# Designing a nanobody against Cas2

The target is the bacterial CRISPR-associated endoribonuclease Cas2.

Target sequence: MYVIVAYDVGVERVARVLKICRKYLTWVQNSLLEGELTPAQLRRLQQELERAIDLESDTVQFYILPQASVAKRFTLGIVKNEPSQLI

Starting nanobody, numbered sequentially along the chain: EVQLVESGGGLVRAGGSLRLSCAASLRSFDDIIALYGWFRQDPGKEREFVAAITAAVGRTSYPDSVKGRFTISKDNARNAVYLQMNNLKPEDTAVYYCAVSRSWSRAAEQYYYWGQGTQVTVSS

This is the structural model for those sequences.
């Protein structure tokens, strides 16, 4: 499955959240990561993030697609990092 | 596709207790739940957050208005959540909705699937 993660977390937690996400996903730009995950990897990512966030003030959104080709993307400006399904 | 079925609402005297239940039906491996939530609503008002529990590790969250009186719990084997409501007050009277989300936000607009609601009425 292809997973896109977007987050908005407190500054004191952002480094930890990014470190967790980068274990599984490619960083695309600030607070946005994406990549191919197995169901087991997604569950592990979910567990680690649940331990790290503040439910009262943080938001983490998951977009789950059957495959990367379902997502159509346009980028304006500089492409910082490419997920593995792009060159 | 997630379906939510709520039960356990009713009429109760002030100071009493009720237990609400919500069963979720999942049919796809990509139908994941990050957060279960309970909300309540009076007619003509916005839905009010009541409780949330994270699906994987079971972290809970409550507003001050119900903290210490309400307890959310889950049964992962059944994809079910419960709301134990103790020391009920007339101001707890509302339609109670369960909801699920793929995010860890308490905000109502982040919940994608909602139950039909169950009426809770607390008499003086």
């Amino acid at each position: 499955m292809y997973v896109i993660v977007a987050y908005d977390v407190g500054v004191e937690r952002v480094a930890r959240v990014l470190k967790i996400c980068r274990k599984y996903l490619t960083w695309v730009q600030n607070s946005l990561l994406e990549g191919e995950l197995t169901p087991a990897q997604l569950r592990r990512l979910q567990q680690e993030l649940e331990r790290a966030i503040d439910l009262e003030s943080d938001t983490v959104q998951f977009y789950i697609l059957p495959q990367a080709s379902v997502a159509k993307r346009f980028t304006l400006g500089i492409v910082k990092n490419e997920p593995s399904q792009l060159i | 596709e997630v379906q939510l079925v709520e039960s356990g609402g009713g009429l109760v005297r002030a100071g009493g207790s009720l237990r609400l239940s919500c069963a979720a039906s999942l049919r796809s491996f990509d139908d994941i739940i990050a957060l279960y939530g309970w909300f309540r609503q009076d007619p003509g008002k916005e839905r009010e957050f009541v409780a949330a529990i994270t699906a994987a590790v079971g972290r809970t969250s409550y507003p001050d208005s119900v903290k210490g009186r309400f307890t959310i719990s889950k049964d992962n084997a059944r994809n079910a959540v419960y709301l134990q409501m103790n020391n009920l007050k007339p101001e707890d009277t509302a339609v109670y909705y369960c909801a699920v989300s793929r995010s860890w936000s308490r905000a109502a607009e982040q919940y994608y699937y909602w139950g039909q609601g169950t009426q809770v009425t607390v008499s003086s």

Every structure and outcome here reflects a computer prediction of the interface, and none is a laboratory measurement.

## CDR1, CDR2 and a CDR3 salt bridge

The first design makes D30F in the binder's CDR1, where the aspartate only grazes target I64. Predicted affinity is essentially unchanged. The phenylalanine lies against target I64, L65 and P66, but CDR3 loses contacts with target T59 and V60, perhaps cancelling the benefit. The starting nanobody remains the current lead.

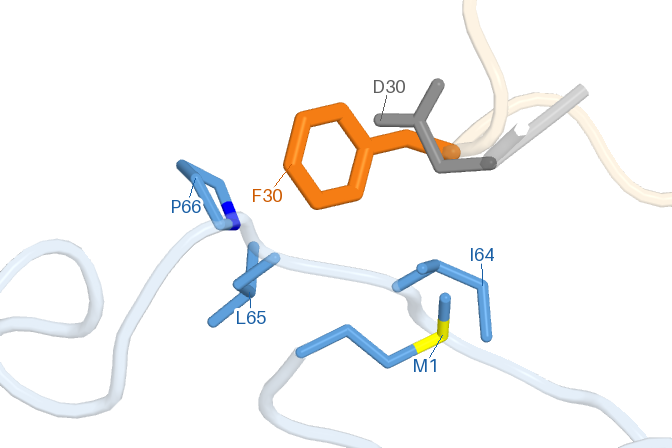
D30F beside target M1, I64, L65 and P66, with the old side chain gray, the new one orange and target residues blue. The close-ups each come from a single predicted structure, whose polar contacts are dashed; some don't hold up in repeat predictions, and the text doesn't count them.

The next design combines R59T and S61P in CDR2. R59 hydrogen-bonds to the target backbone at E50 and I53 and leans on target L55, while S61 brushes target L55 and E56. The pair is predicted to weaken binding. No reliable bound arrangement emerges, so the lost arginine bonds and proline's rigidity both remain possible causes.

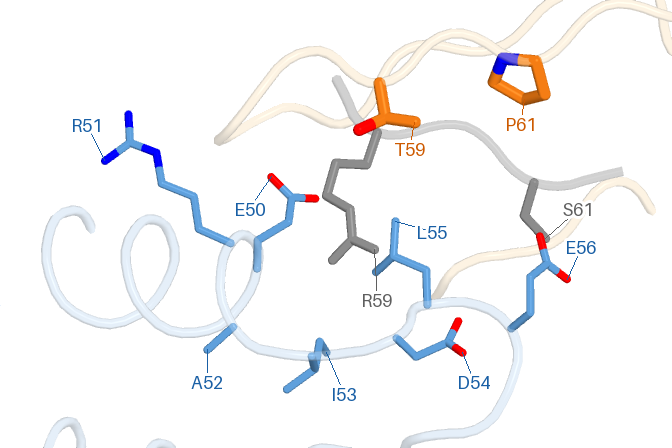
R59T and S61P near the target stretch from E50 to E56.

D30F now returns together with A56V. D30 skims target I64, while A56 rests against target Q46 and Q47 and hydrogen-bonds through its backbone to target E50. This design comes out ahead in the prediction and becomes the current lead. V56 keeps those contacts and adds packing against target E50, which also gains a bond from the backbone of binder A55. F30 covers target M1, I64, L65 and P66. Since D30F alone was neutral, valine's fuller fit against the helix probably makes the difference, although the two may cooperate.

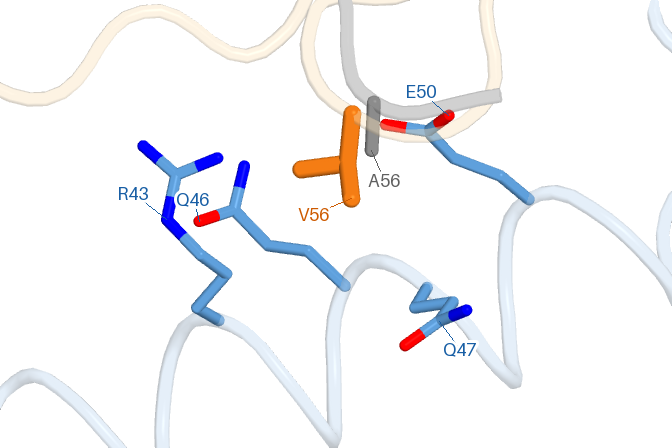
A56V with target R43, Q46, Q47 and E50.

In CDR3, R106K replaces an arginine that forms a salt bridge with target E56. Predicted binding holds level, and the current lead stands. Lysine makes the same bridge, suggesting that either positive side chain serves.

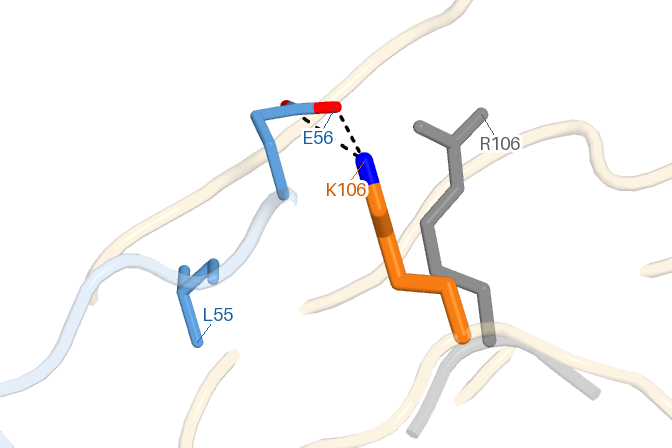
R106K with target L55 and E56.

## Along the target helix

A34I changes a CDR1 alanine that scarcely reaches target Q46 and E50. The result is a predicted gain, and the mutation is carried forward. Isoleucine contacts both Q46 on the target helix and F62 on a target strand, so its branched hydrocarbon likely fills space that alanine leaves empty.

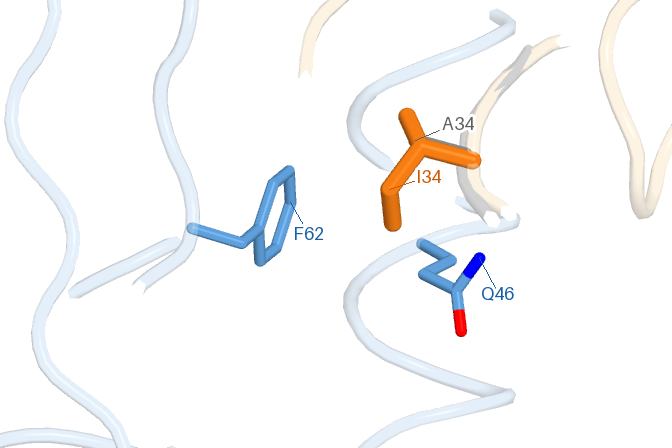
A34I with target Q46 and F62.

A55W alters a CDR2 residue whose backbone hydrogen-bonds to target E50. The prediction shows no real change, so alanine stays. That bond disappears, and the tryptophan only grazes target R43 and E50, apparently burying little of its large ring.

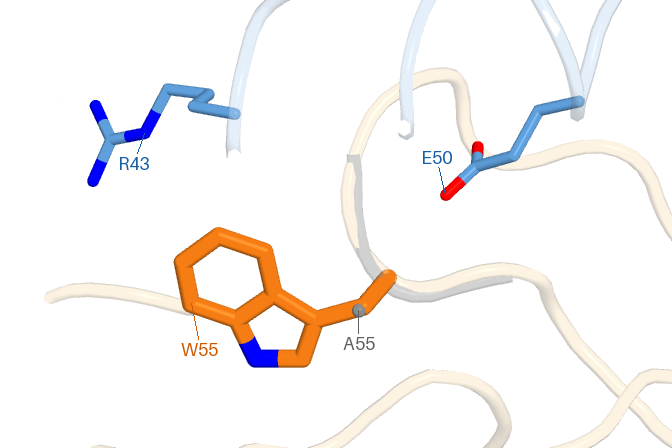
A55W with target R43 and E50.

Next door, T54I replaces a threonine that hydrogen-bonds to target E50 and sits against both it and target L55. Predicted affinity is far lower, and the nanobody can no longer be placed with confidence. Isoleucine is branched like threonine but has no hydroxyl, which points to the bond with the glutamate as the important feature.

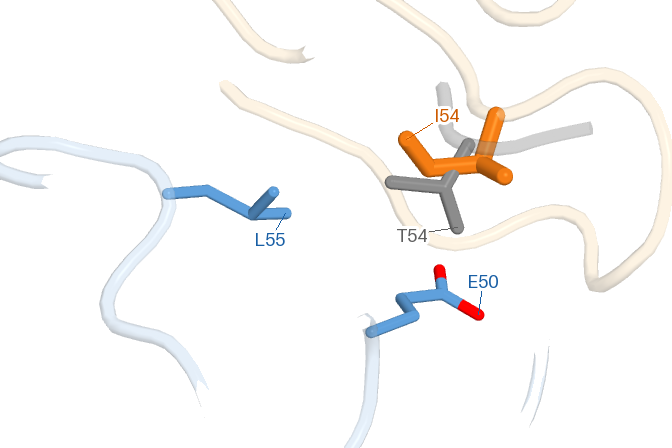
T54I with target E50 and L55.

## The pocket between helix and strand

W104L changes the CDR3 tryptophan lodged among target L49, E50, I53, L55, V60 and F62. It is predicted to strengthen binding greatly and gives a new current lead. Leucine touches all of these except L55 and forms a backbone-to-backbone hydrogen bond with target V60. Binder S103 also bonds to that backbone and binder S105 meets target T59, although binder R59 slips off target L55. The smaller side chain probably satisfies this largely hydrophobic pocket while letting the loop settle against the strand.

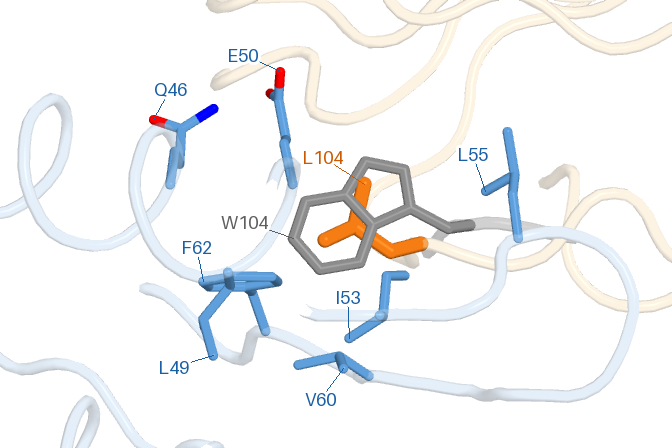
W104L among target Q46, L49, E50, I53, L55, V60 and F62.

The following design carries V57W, R59Y and L104Y. V57 lies against target Q47, E50 and R51, R59 bonds to the target backbone at E50 and I53, and L104 occupies the pocket. Together the mutations come out behind in the prediction and are dropped. W57 adds a bond to the backbone of target Q47, but Y59 trades arginine's bonds for packing against target E50 and R51. Y104 touches target L55 in place of L49, and the recently gained contacts of binder S103 and S105 vanish. An aromatic ring may again hold the loop off the strand, though no single mutation can be blamed.

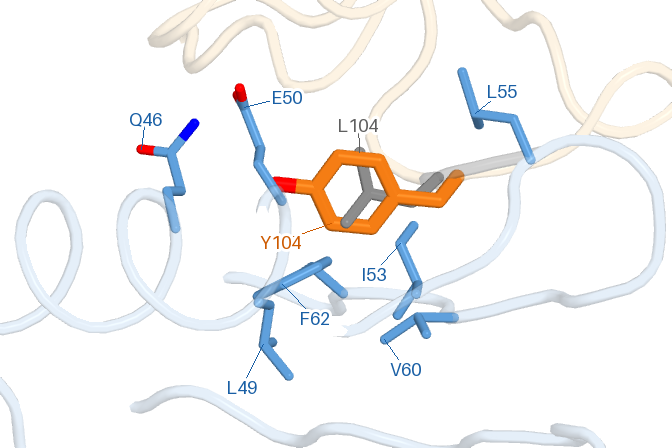
L104Y among target Q46, L49, E50, I53, L55, V60 and F62.

## Around the target strands

F29P replaces a CDR1 ring that rests on target M1 and P39. Predicted affinity is about the same, and F29 stays. Proline only just reaches target M1, so the ring's contacts seem to contribute little.

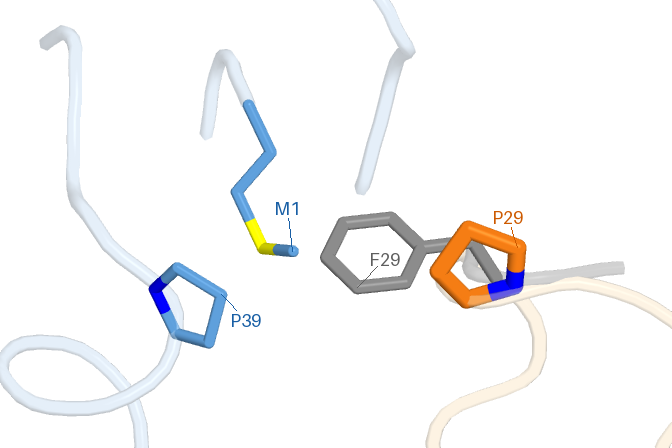
F29P with target M1 and P39.

Y36W, S103N and Q110Y arrive together. Y36 has no consistent target contact, S103 bonds to the backbone of target V60 and touches target Q61, and Q110 hydrogen-bonds to that same glutamine. Predicted affinity is higher, and all three enter the current lead. N103 keeps the bond to target V60 and adds one to target Q61, Y110 lies on target T59, and W36 still makes no steady contact. The binder backbone also gains bonds from R102 to target Q61 and from R106 to target L55. A richer hydrogen-bond network plausibly explains the gain, but the credit cannot be divided.

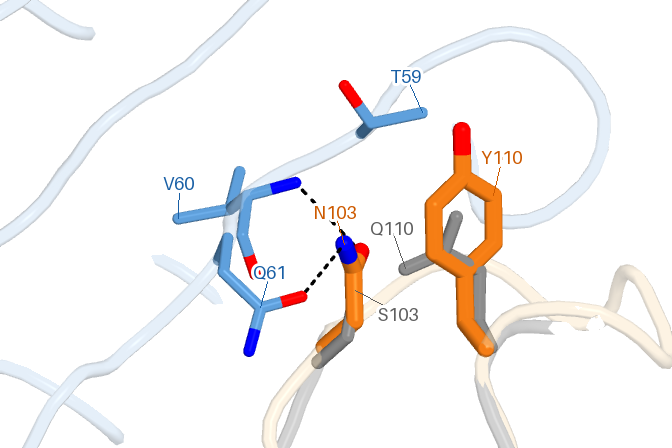
S103N and Q110Y with target T59, V60 and Q61.

Another design pairs G58L with R102P. G58 brushes target E50, while R102 rests against target F62 and uses its backbone to bond with target Q61 and F62. A large predicted loss follows. L58 still hardly meets the target, P102 loses both bonds, and binder N103 shifts its bond from the backbone of target V60 to that of target F62. Some CDR1 packing goes too. Proline has no amide hydrogen to donate and may disrupt pairing with the strand, though replacing a flexible glycine could also strain CDR2.

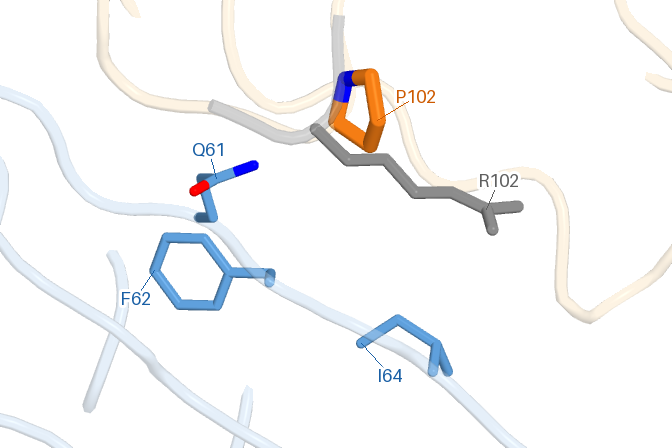
R102P with target Q61, F62 and I64.

R102I and R106H change two CDR3 arginines. The first holds target Q61 and F62, and the second bonds to the backbone of target L55 and forms the salt bridge with target E56. This design falls far behind in the prediction. I102 keeps the backbone bond to target F62 but loses the packing there and the bond to target Q61. H106 gives up target L55 and, being mostly uncharged, offers target E56 a hydrogen bond in place of the bridge. Either change, or both, may be responsible.

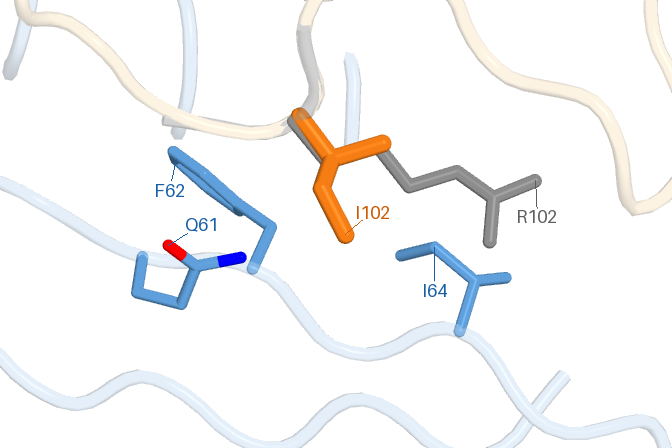
R102I with target Q61, F62 and I64.

## The CDR1 edge and the CDR2 contact

F30W enlarges the binder ring that covers target M1, I64, L65 and P66. It brings neither a predicted gain nor a loss, and F30 is retained. Tryptophan keeps only the contact with target P66, which suggests that this patch is undemanding.

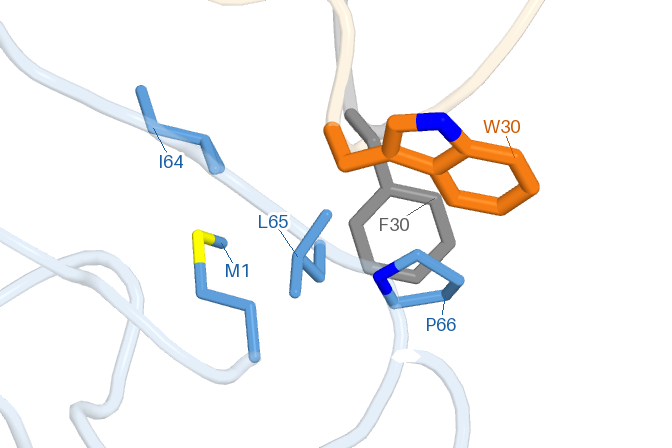
F30W with target M1, I64, L65 and P66.

T60D puts a negative charge where a binder threonine skims target L55. Predicted binding stays level, leaving the current lead in place. The aspartate has no consistent target partner, which probably explains the tolerance, and a new bond from binder Y112 to target Q61 brings no evident advantage.

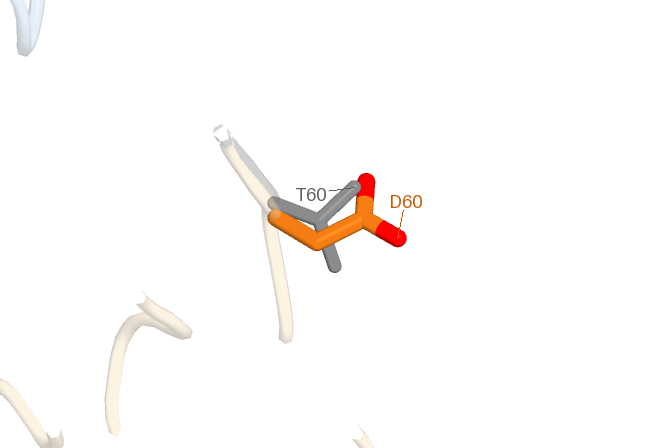
T60D, with no target residue close enough to be drawn.

T54K is then combined with Y110S. T54 bonds to target E50 and touches target L55, and Y110 lies on target T59. The combination is predicted to weaken binding severely and yields no dependable bound structure. Lysine complements glutamate in charge but may be too long for threonine's place, and losing the tyrosine could add to the cost.

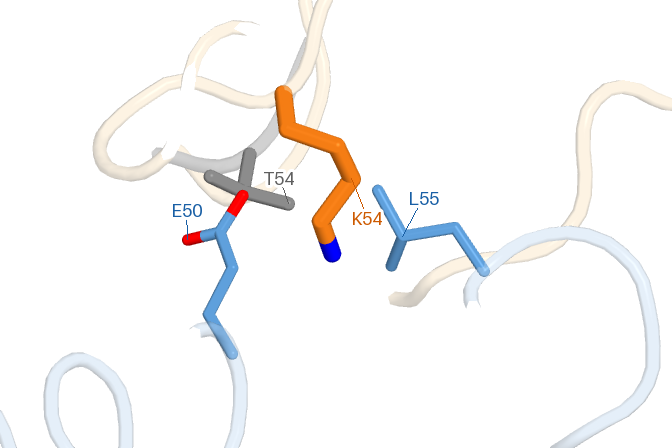
T54K with target E50 and L55.

F29L swaps the binder ring on target M1 and P39 for an aliphatic side chain. The design ties with the current lead in the prediction and is not adopted. Leucine, like proline before it, makes only glancing contact with target M1, again implying that little depends on this position.

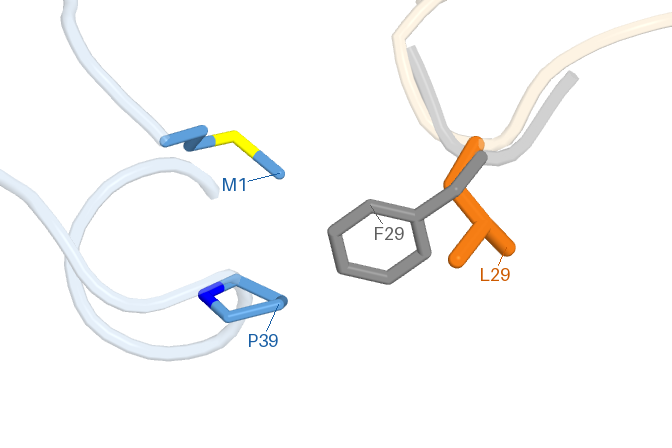
F29L with target M1 and P39.

F29W and T54H alter, respectively, the contact with target M1 and P39 and the contact with target E50 and L55. Predicted affinity drops sharply. The binder's placement is too uncertain for contacts to be read. Earlier designs make histidine the likelier cause, although a larger ring at binder position 29 has not been tested alone.

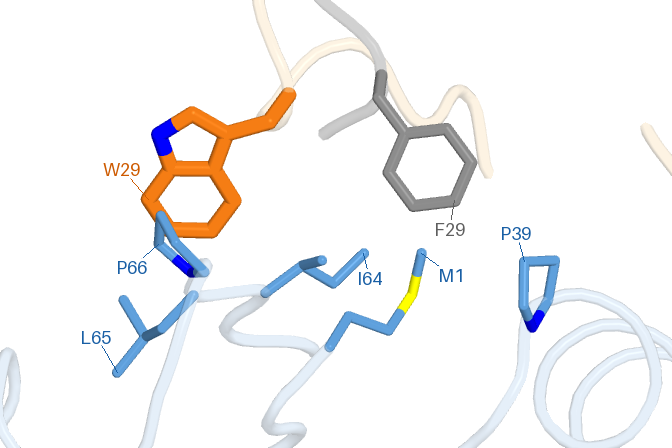
F29W laid onto the earlier design's pose, with target M1, P39, I64, L65 and P66.

T54I is made alone on the current lead, where threonine still bonds to target E50 and touches target L55. The predicted loss is large. Isoleucine lies against both target residues, but the hydrogen bond is gone, as is the one from the backbone of binder A55 to target E50. Binder I32 and V56 also lose touch with target L42 and R43, respectively. Packing alone apparently cannot replace a small, well-placed hydroxyl.

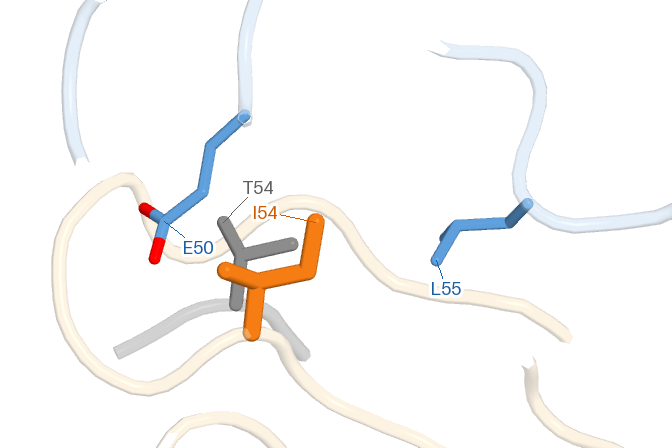
T54I beside target E50 and L55.

## The whole interface

The best design carries D30F, A34I, Y36W, A56V, S103N, W104L and Q110Y. Its predicted affinity is far higher than that of the starting nanobody, and its interface is modelled with confidence.

Final sequence: EVQLVESGGGLVRAGGSLRLSCAASLRSFFDIIILWGWFRQDPGKEREFVAAITAVVGRTSYPDSVKGRFTISKDNARNAVYLQMNNLKPEDTAVYYCAVSRNLSRAAEYYYYWGQGTQVTVSS

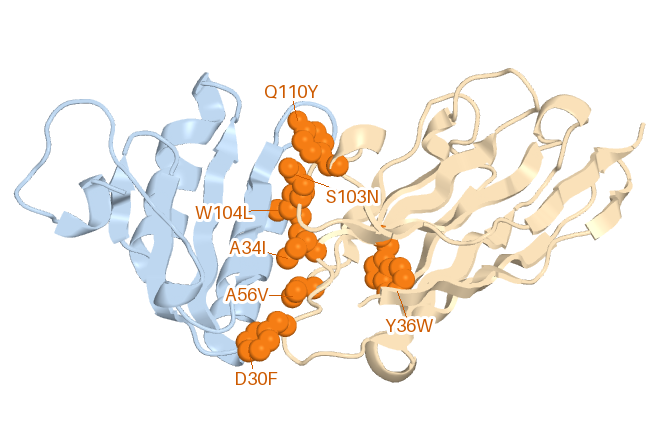
The final complex, with the target pale blue, the binder pale orange and the side chains that differ from the start as orange spheres.

The predictions favor a binder that holds the target's helix and neighboring strand together, using medium-sized aliphatic side chains. Leucine at binder position 104 suits the pocket lined by target L49, I53, V60 and F62, and isoleucine at binder position 34 spans target Q46 and F62. Binder V56 probably helps along the helix.

Around this core, they favor specific polar contacts. Binder T54 supplies a hydroxyl to target E50, and every design that replaces it suffers a large predicted loss. On the less direct evidence of combined mutations, they also favor binder R59 bonding to the target backbone, binder R102 and N103 bonding along target V60 to F62, and a positive side chain at binder position 106 facing target E56. Binder W36 and Y110 accompany a predicted gain, but their separate worth is unknown.

Binder positions 29, 30, 55 and 60 accept the single mutations tried with little predicted effect. The changes to avoid, according to the predictions, are any larger replacement for binder T54, an aromatic ring in the pocket, and combinations that strip hydrogen bonds from the binder's arginines at 59, 102 and 106.